# Nanobody variants against a Paraburkholderia LprI-domain protein

The target was a lysozyme inhibitor LprI N-terminal domain-containing protein from Paraburkholderia.

Target sequence: MMQAIRKFIPLFALLFLVQANASQTTDPECLNHLGGGQGDVECYGGLTNMVVADSKSTYLKIFKTIPKNNPNSTRLKAYATAQDHDTQFCKLKMQAPSGWVSDSSAPLLNMYDAVYAECVYDLRKSENKFLHDVLDSINK

Starting nanobody, numbered sequentially along the chain: QVQLVETGGGLVQPGGSLRLSCTASGFTFTIILATWYRQAPGKQRELVAVIIDDDDRTNYTDSVRGRFTISRDNTKNMVYLQMNSLKPEDTAVYYCNVLFTGSWGQGTQVTVSS

All structures and binding changes here were predicted by a computational model, and none was measured.

## 1. F29S, I32Y, L99W

The first variant changed the binder's F29 and I32 in CDR1 and L99 in CDR3. Their contacts were unknown, because the starting design could not be placed reliably on the target. The ranking barely moved, and the placement stayed uncertain. The starting design remained the parent, the best design so far and the basis for the next edits.

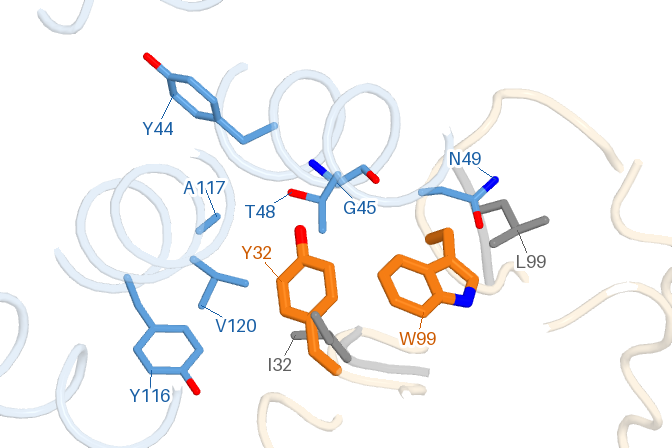
I32Y and L99W are shown with target Y44, N49 and Y116, with old side chains gray, new ones orange and target residues blue. These views use one predicted model apiece and draw its polar contacts as dashes; some don't hold up in repeat predictions, and the text doesn't count them.

## 2. L33D, D54N, F100L

One residue changed in each CDR, again with no known target partners. Predicted binding was weaker. An acid had replaced a hydrophobic side chain at binder position 33, but without a dependable pose the cause could not be traced.

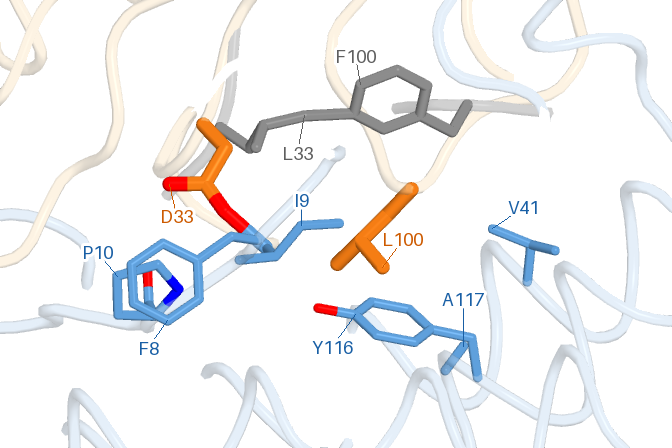
An overlay shows F100L and L33D with target F8, V41 and Y116.

## 3. F27R, I52T, D53G

These edits put a charge into CDR1 and trimmed two CDR2 side chains, all of unknown contacts. The variant ranked lower, and its binding geometry was too uncertain to say why.

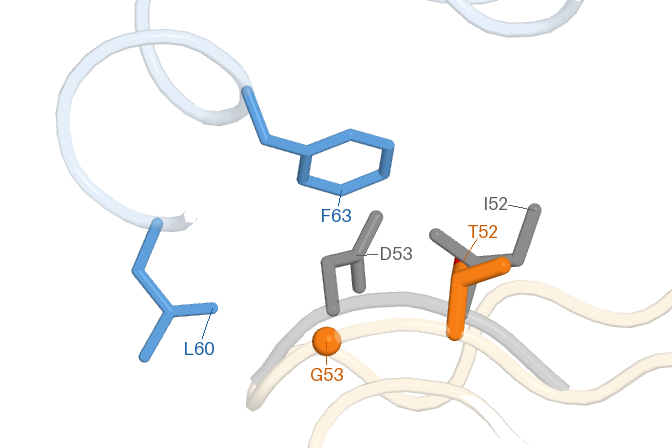
I52T and D53G are overlaid beside target L60 and F63.

## 4. F27Y, T28H, R57Q

Two CDR1 residues grew and CDR2 lost a positive charge, still with no established contacts to consult. The variant was predicted to bind more weakly. It found no convincing pose either, and the parent stayed.

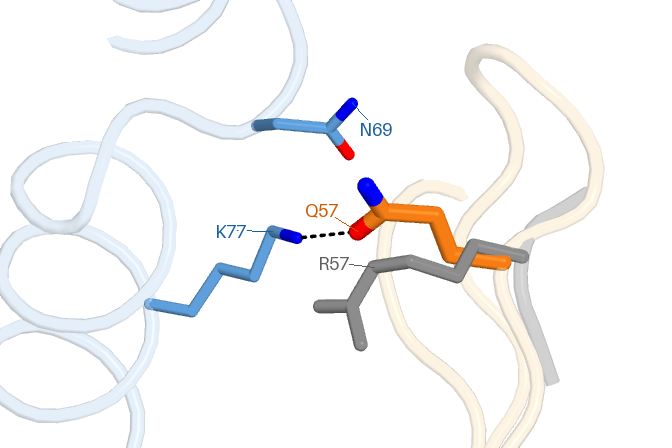
An overlay places R57Q with target N69 and K77.

## 5. D54S, R57H, L99F

Two charged CDR2 residues and a CDR3 leucine were replaced in the still unplaced binder. This variant ranked higher and became the parent.

A defined interface emerged. Binder H57 lay against target K91, M94 and Y116 and hydrogen-bonded to target D113. Binder F99 only grazed target G46, and the new serine had no stable partner. A compact ring able to both pack and hydrogen-bond plausibly suited this mixed polar and nonpolar patch, though no edit was tested alone.

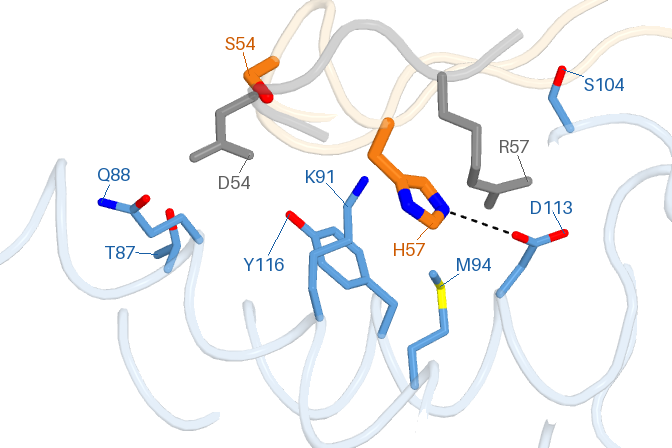
R57H and D54S are shown with target K91, M94, D113 and Y116.

## 6. F29K, H57D, F100L

In the parent, binder F29 rested on target A53, F100 on target G46, and H57 on the patch around target D113. Predicted binding was far weaker, and the pose became unreliable. An aspartate facing target D113 could have been repelled, although the loss of two aromatic contacts may also have counted.

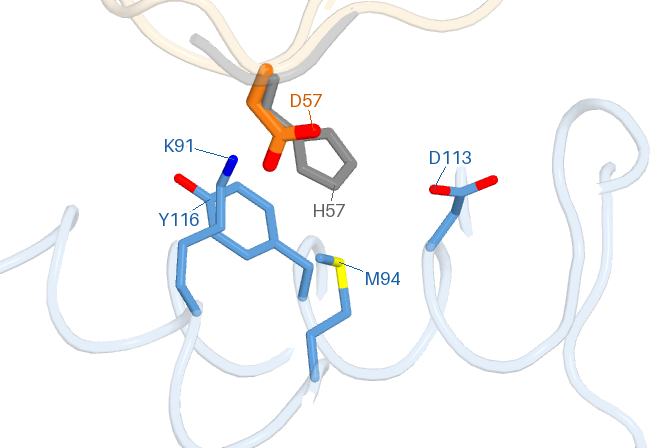
H57D is overlaid with target K91, M94, D113 and Y116.

## 7. L33M, D55S

Binder L33 packed against target V41 and G45, with a backbone hydrogen bond to target N49. Binder D55 had no consistent contact. The variant was predicted to bind more tightly, and both edits were carried forward.

M33 kept the backbone bond and touched target G45 and A117, while the new serine remained unengaged. Flexible methionine may have fitted better between these small helical residues, but removing the acid could also have helped.

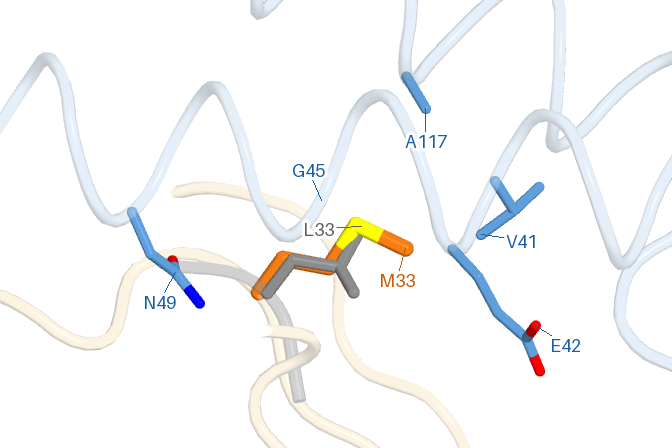
L33M is shown with target V41, G45, N49 and A117.

## 8. I31L, V50T

Binder I31 brushed target N49, and binder V50 sat against the target's loop residues L108 and L109. The variant ranked below the parent.

The pose shifted, leaving L31 without a steady partner and T50 touching only target L108. Packing on target V52 and T87 was lost elsewhere. A hydroxyl may have been a poor match for the leucines, though I31L could equally have been responsible.

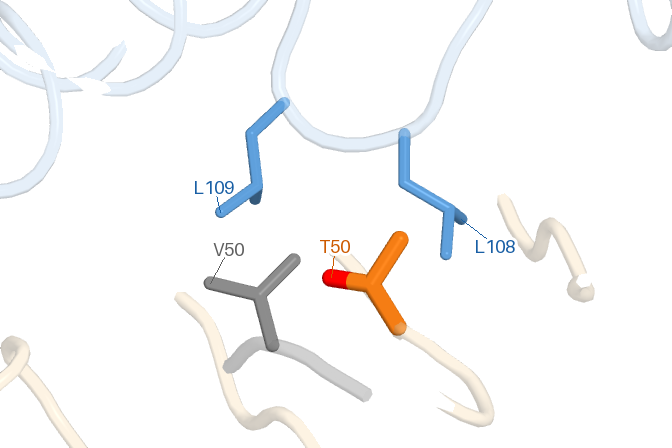
V50T is shown with target L108 and L109.

## 9. I31L, I32F, F100Q

Binder I31 and F100 both skimmed target N49. Binder I32 bonded to that residue through its backbone and packed on target T48 and V52. Predicted binding weakened.

In a shifted pose, F32 reached target G45, T48 and V120, Q100 met target E42, and L31 still only skimmed target N49. Some contacts appeared elsewhere, but those of binder T30, I52 and D53 with target V52, A117 and T87, respectively, disappeared. The larger ring may have displaced the binder.

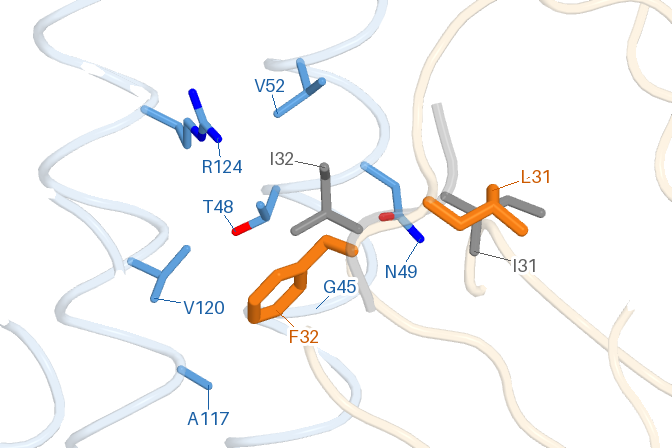
I32F and I31L are shown with target G45, T48, N49 and V120.

## 10. I31L, I52G

Binder I31 had only its light touch on target N49, whereas binder I52 packed against target Y116 and A117. The variant ranked much lower and had no trustworthy pose. Glycine probably left that hydrophobic surface uncovered and loosened CDR2, although I31L had now appeared in three lower-ranking variants.

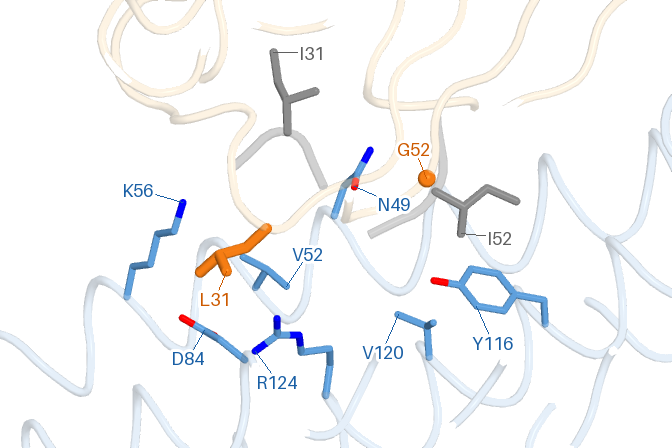
I52G and I31L are shown with target N49, Y116 and V120.

## 11. F29R, D53E, S55T

Binder F29 lightly touched target N49 and A53, D53 lay against target T87 and V120, and S55 had no regular partner. The variant was predicted to bind more weakly.

The longer E53 gained a hydrogen bond to target T87 and a salt bridge to target R124, but left target V120. Binder R29 and T55 made no lasting contact. The new polar bonds, which must compete with water, may not have repaid the lost packing.

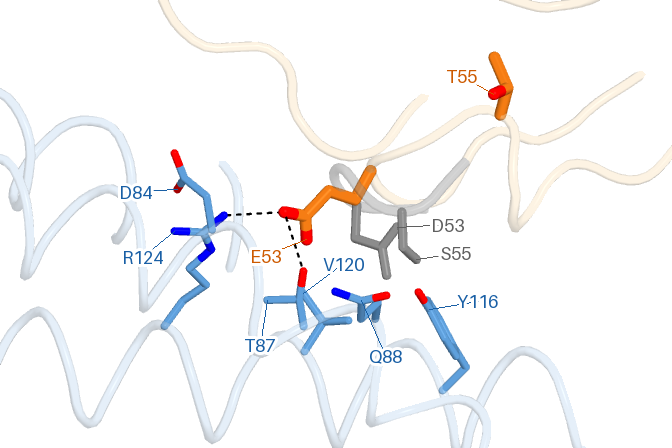
D53E and S55T are shown with target T87, V120 and R124.

## 12. I32F, F99V, F100W

Binder I32 packed on target T48 and V52, while F99 grazed target E42 and G46, and F100 target N49. The ranking fell.

Binder W100 took over target E42 and G46, V99 barely reached target N49, and F32 exchanged target T48 for R124. Further contacts formed with target Q38 and D113, so the contacts did not explain the decline. Both variants carrying I32F had ranked lower, though neither isolated it.

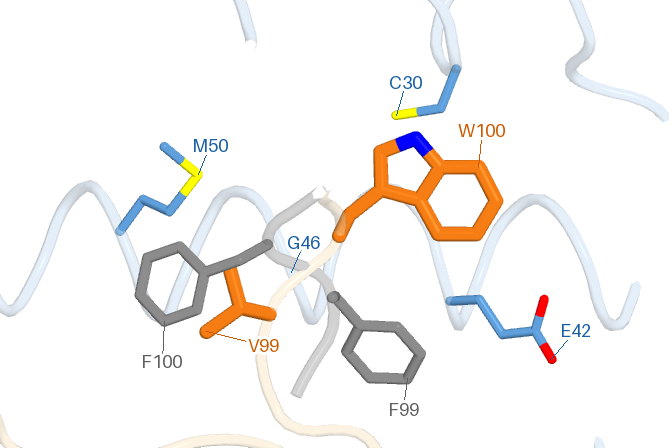
An overlay shows F100W and F99V with target E42, G46 and M50.

## 13. V50P, S55D

Binder V50 touched target L108 and L109, and S55 had no steady contact. Predicted binding was essentially unchanged, so the parent was retained.

P50 touched only target L109, and the restored aspartate stayed unengaged. Elsewhere, a contact with target V41 was gained and one with T87 lost. Covering both leucines from binder position 50 therefore seemed dispensable, provided the side chain stayed nonpolar.

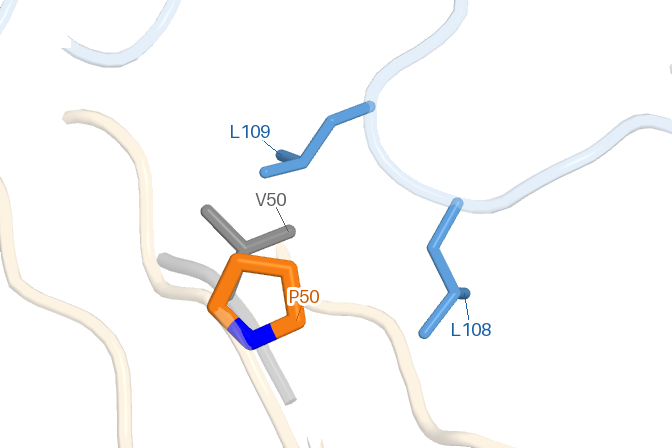
V50P is shown with target L108 and L109.

## 14. T30D, M33F, H57R

Binder T30 lay against target V52 and K56, and M33 against target G45 and A117. Binder H57 packed on target K91, M94 and Y116 and hydrogen-bonded to K91 and D113. The variant ranked lower.

D30 and R57 formed salt bridges with target K56 and D113, respectively, and F33 touched target V41 and G45. However, R57 kept only target M94 as a packing partner, and contact with target V52, A117 and T87 was lost. Charge pairing apparently could not replace close fit.

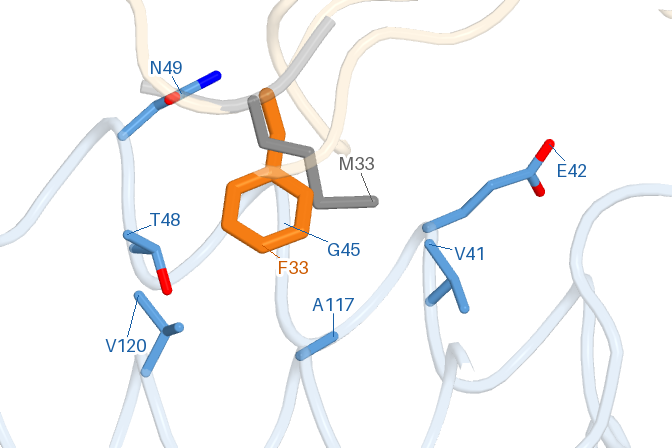
M33F is shown with target V41, G45, N49 and A117.

## 15. I52L, N59Y, F99H

Binder I52 packed on target Y116 and A117, N59 touched target L108, and F99 grazed target E42 and G46. The variant ranked about level with the parent and was not kept.

Y59 covered target L108 and L109 and bonded to the backbone of target P107, while H99 packed on target E42. Binder L52 lost target A117, and framework L47 lost both target leucines. Gains and losses may have cancelled.

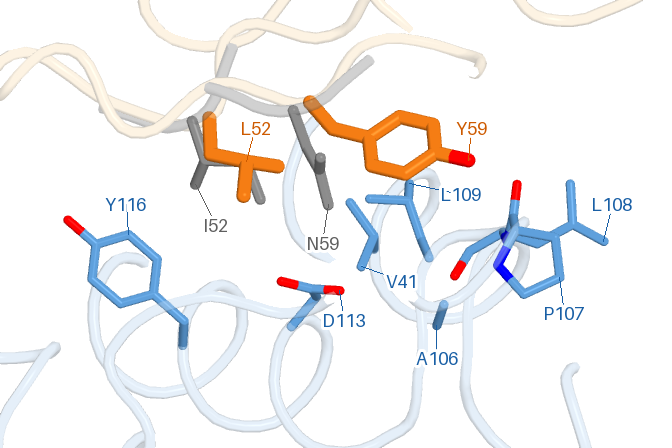
N59Y and I52L are shown with target P107, L108, L109 and Y116.

## 16. I31S, I52F, N59S

Binder I31 brushed target N49, I52 rested on target Y116 and A117, and N59 on target L108. Predicted binding was much stronger, and this variant became the parent.

The pose shifted. Binder F52 spanned target V41, D113, Y116 and A117. S59 touched target L109 and hydrogen-bonded to target D113, and S31 bonded to target D84. Binder T28 and T30 gained hydrogen bonds to target K56, while T30 lost packing on target V52, and I32 gave up target T48 and its backbone bond to N49. The ring probably filled the space between helices more fully while the serines reached nearby acids, but the credit belonged to the three edits jointly.

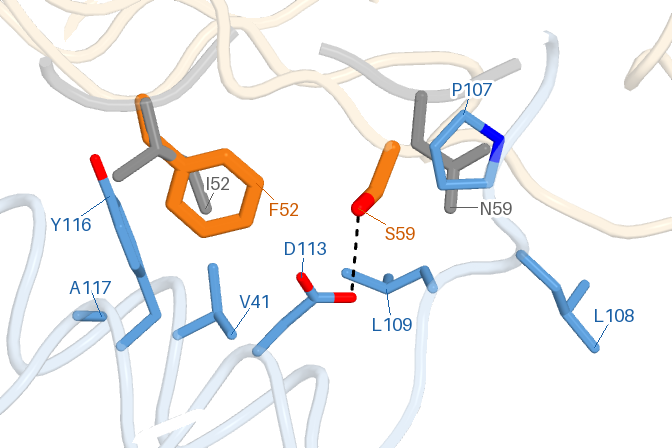
I52F and N59S are shown with target V41, L109, D113, Y116 and A117.

## 17. I32Q, H57W, F99D

Binder I32 packed on target N49 and V52, F99 on target E42 and G46, and H57 on its patch beside target D113. The variant ranked far lower.

W57 kept the histidine's contacts and added target D103 and P107, and Q32 added a bond to the backbone of target N49. Yet D99 barely touched target G46, and the bonds from binder T28 to target K56 and from binder S31 to target D84 vanished. Repulsion from target E42, or crowding by tryptophan, may have unsettled the fit.

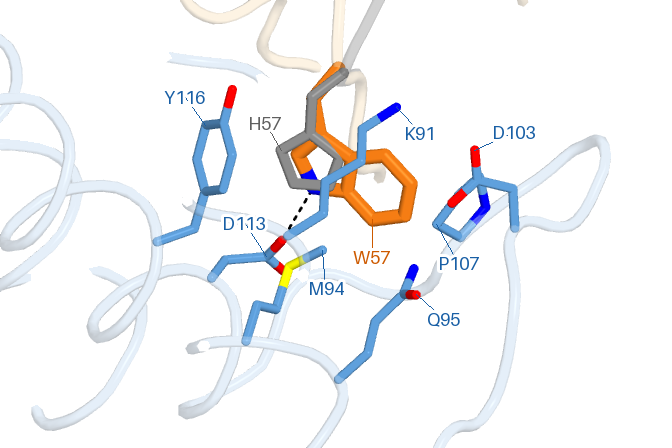
H57W is shown with target K91, M94, D103, P107 and D113.

## 18. F52K, F99Y

Binder F52 spanned target V41, D113, Y116 and A117, and F99 lay on target E42 and G46. The variant was predicted to bind far more weakly and could no longer be placed with confidence. Burying lysine in a largely hydrophobic site was the likelier cause, despite the nearby target D113, though the tyrosine was not tested separately.

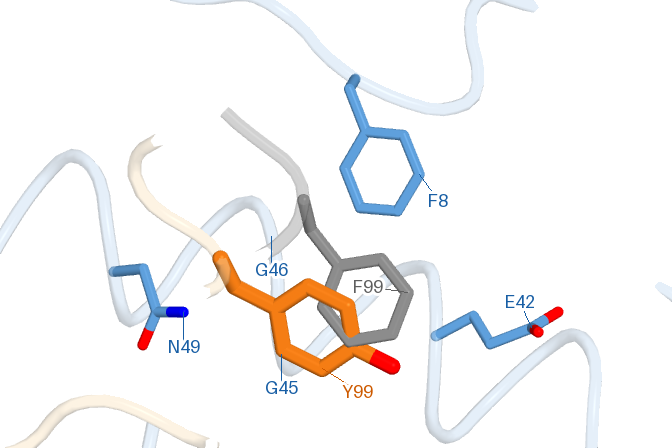
F99Y is overlaid with target E42, G45, G46 and N49.

## What the predictions favored

Variant 16 was the best overall, ranking far above the start with a confidently predicted interface. It carried I31S, L33M, I52F, D54S, D55S, R57H, N59S and L99F.

Final sequence: QVQLVETGGGLVQPGGSLRLSCTASGFTFTSIMATWYRQAPGKQRELVAVIFDSSDHTSYTDSVRGRFTISRDNTKNMVYLQMNSLKPEDTAVYYCNVFFTGSWGQGTQVTVSS

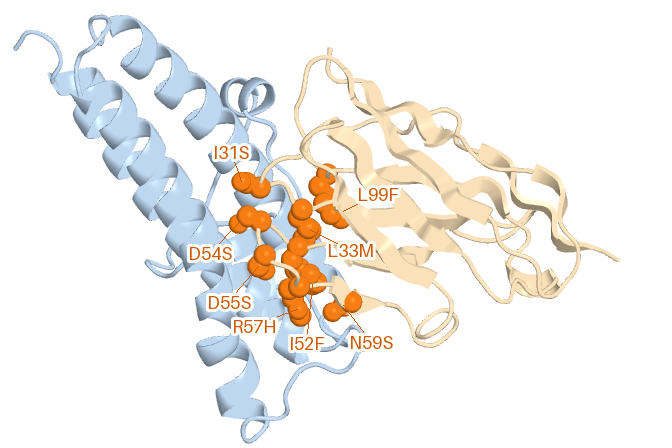
The final complex shows the target in pale blue, the binder in pale orange and the side chains changed from the start as orange spheres.

The predictions favored a close-fitting hydrophobic center. On the binder, that meant phenylalanine at 52 against target V41, Y116 and A117, methionine at 33 over target G45, and isoleucine at 32 on target N49 and V52. Histidine at 57 combined packing on target K91, M94 and Y116 with a bond to D113. Phenylalanines at 99 and 100 covered the target helix from E42 to M50.

Around that center, the predictions favored small polar side chains. Binder serines 31, 54, 55 and 59 hydrogen-bonded to target D84, T87, Y116 and D113, respectively, and binder T28 and T30 held target K56. Binder D53 bonded to target T87 and Y116, while framework Y60, D62 and R65 engaged the target's A106–L109 loop.

The binder changes to avoid, each inferred from combined edits, were glycine or lysine at 52, acids at 57 or 99 facing the target's own acids, leucine at 31 and phenylalanine at 32. New salt bridges did not raise the ranking when packing was lost along with them.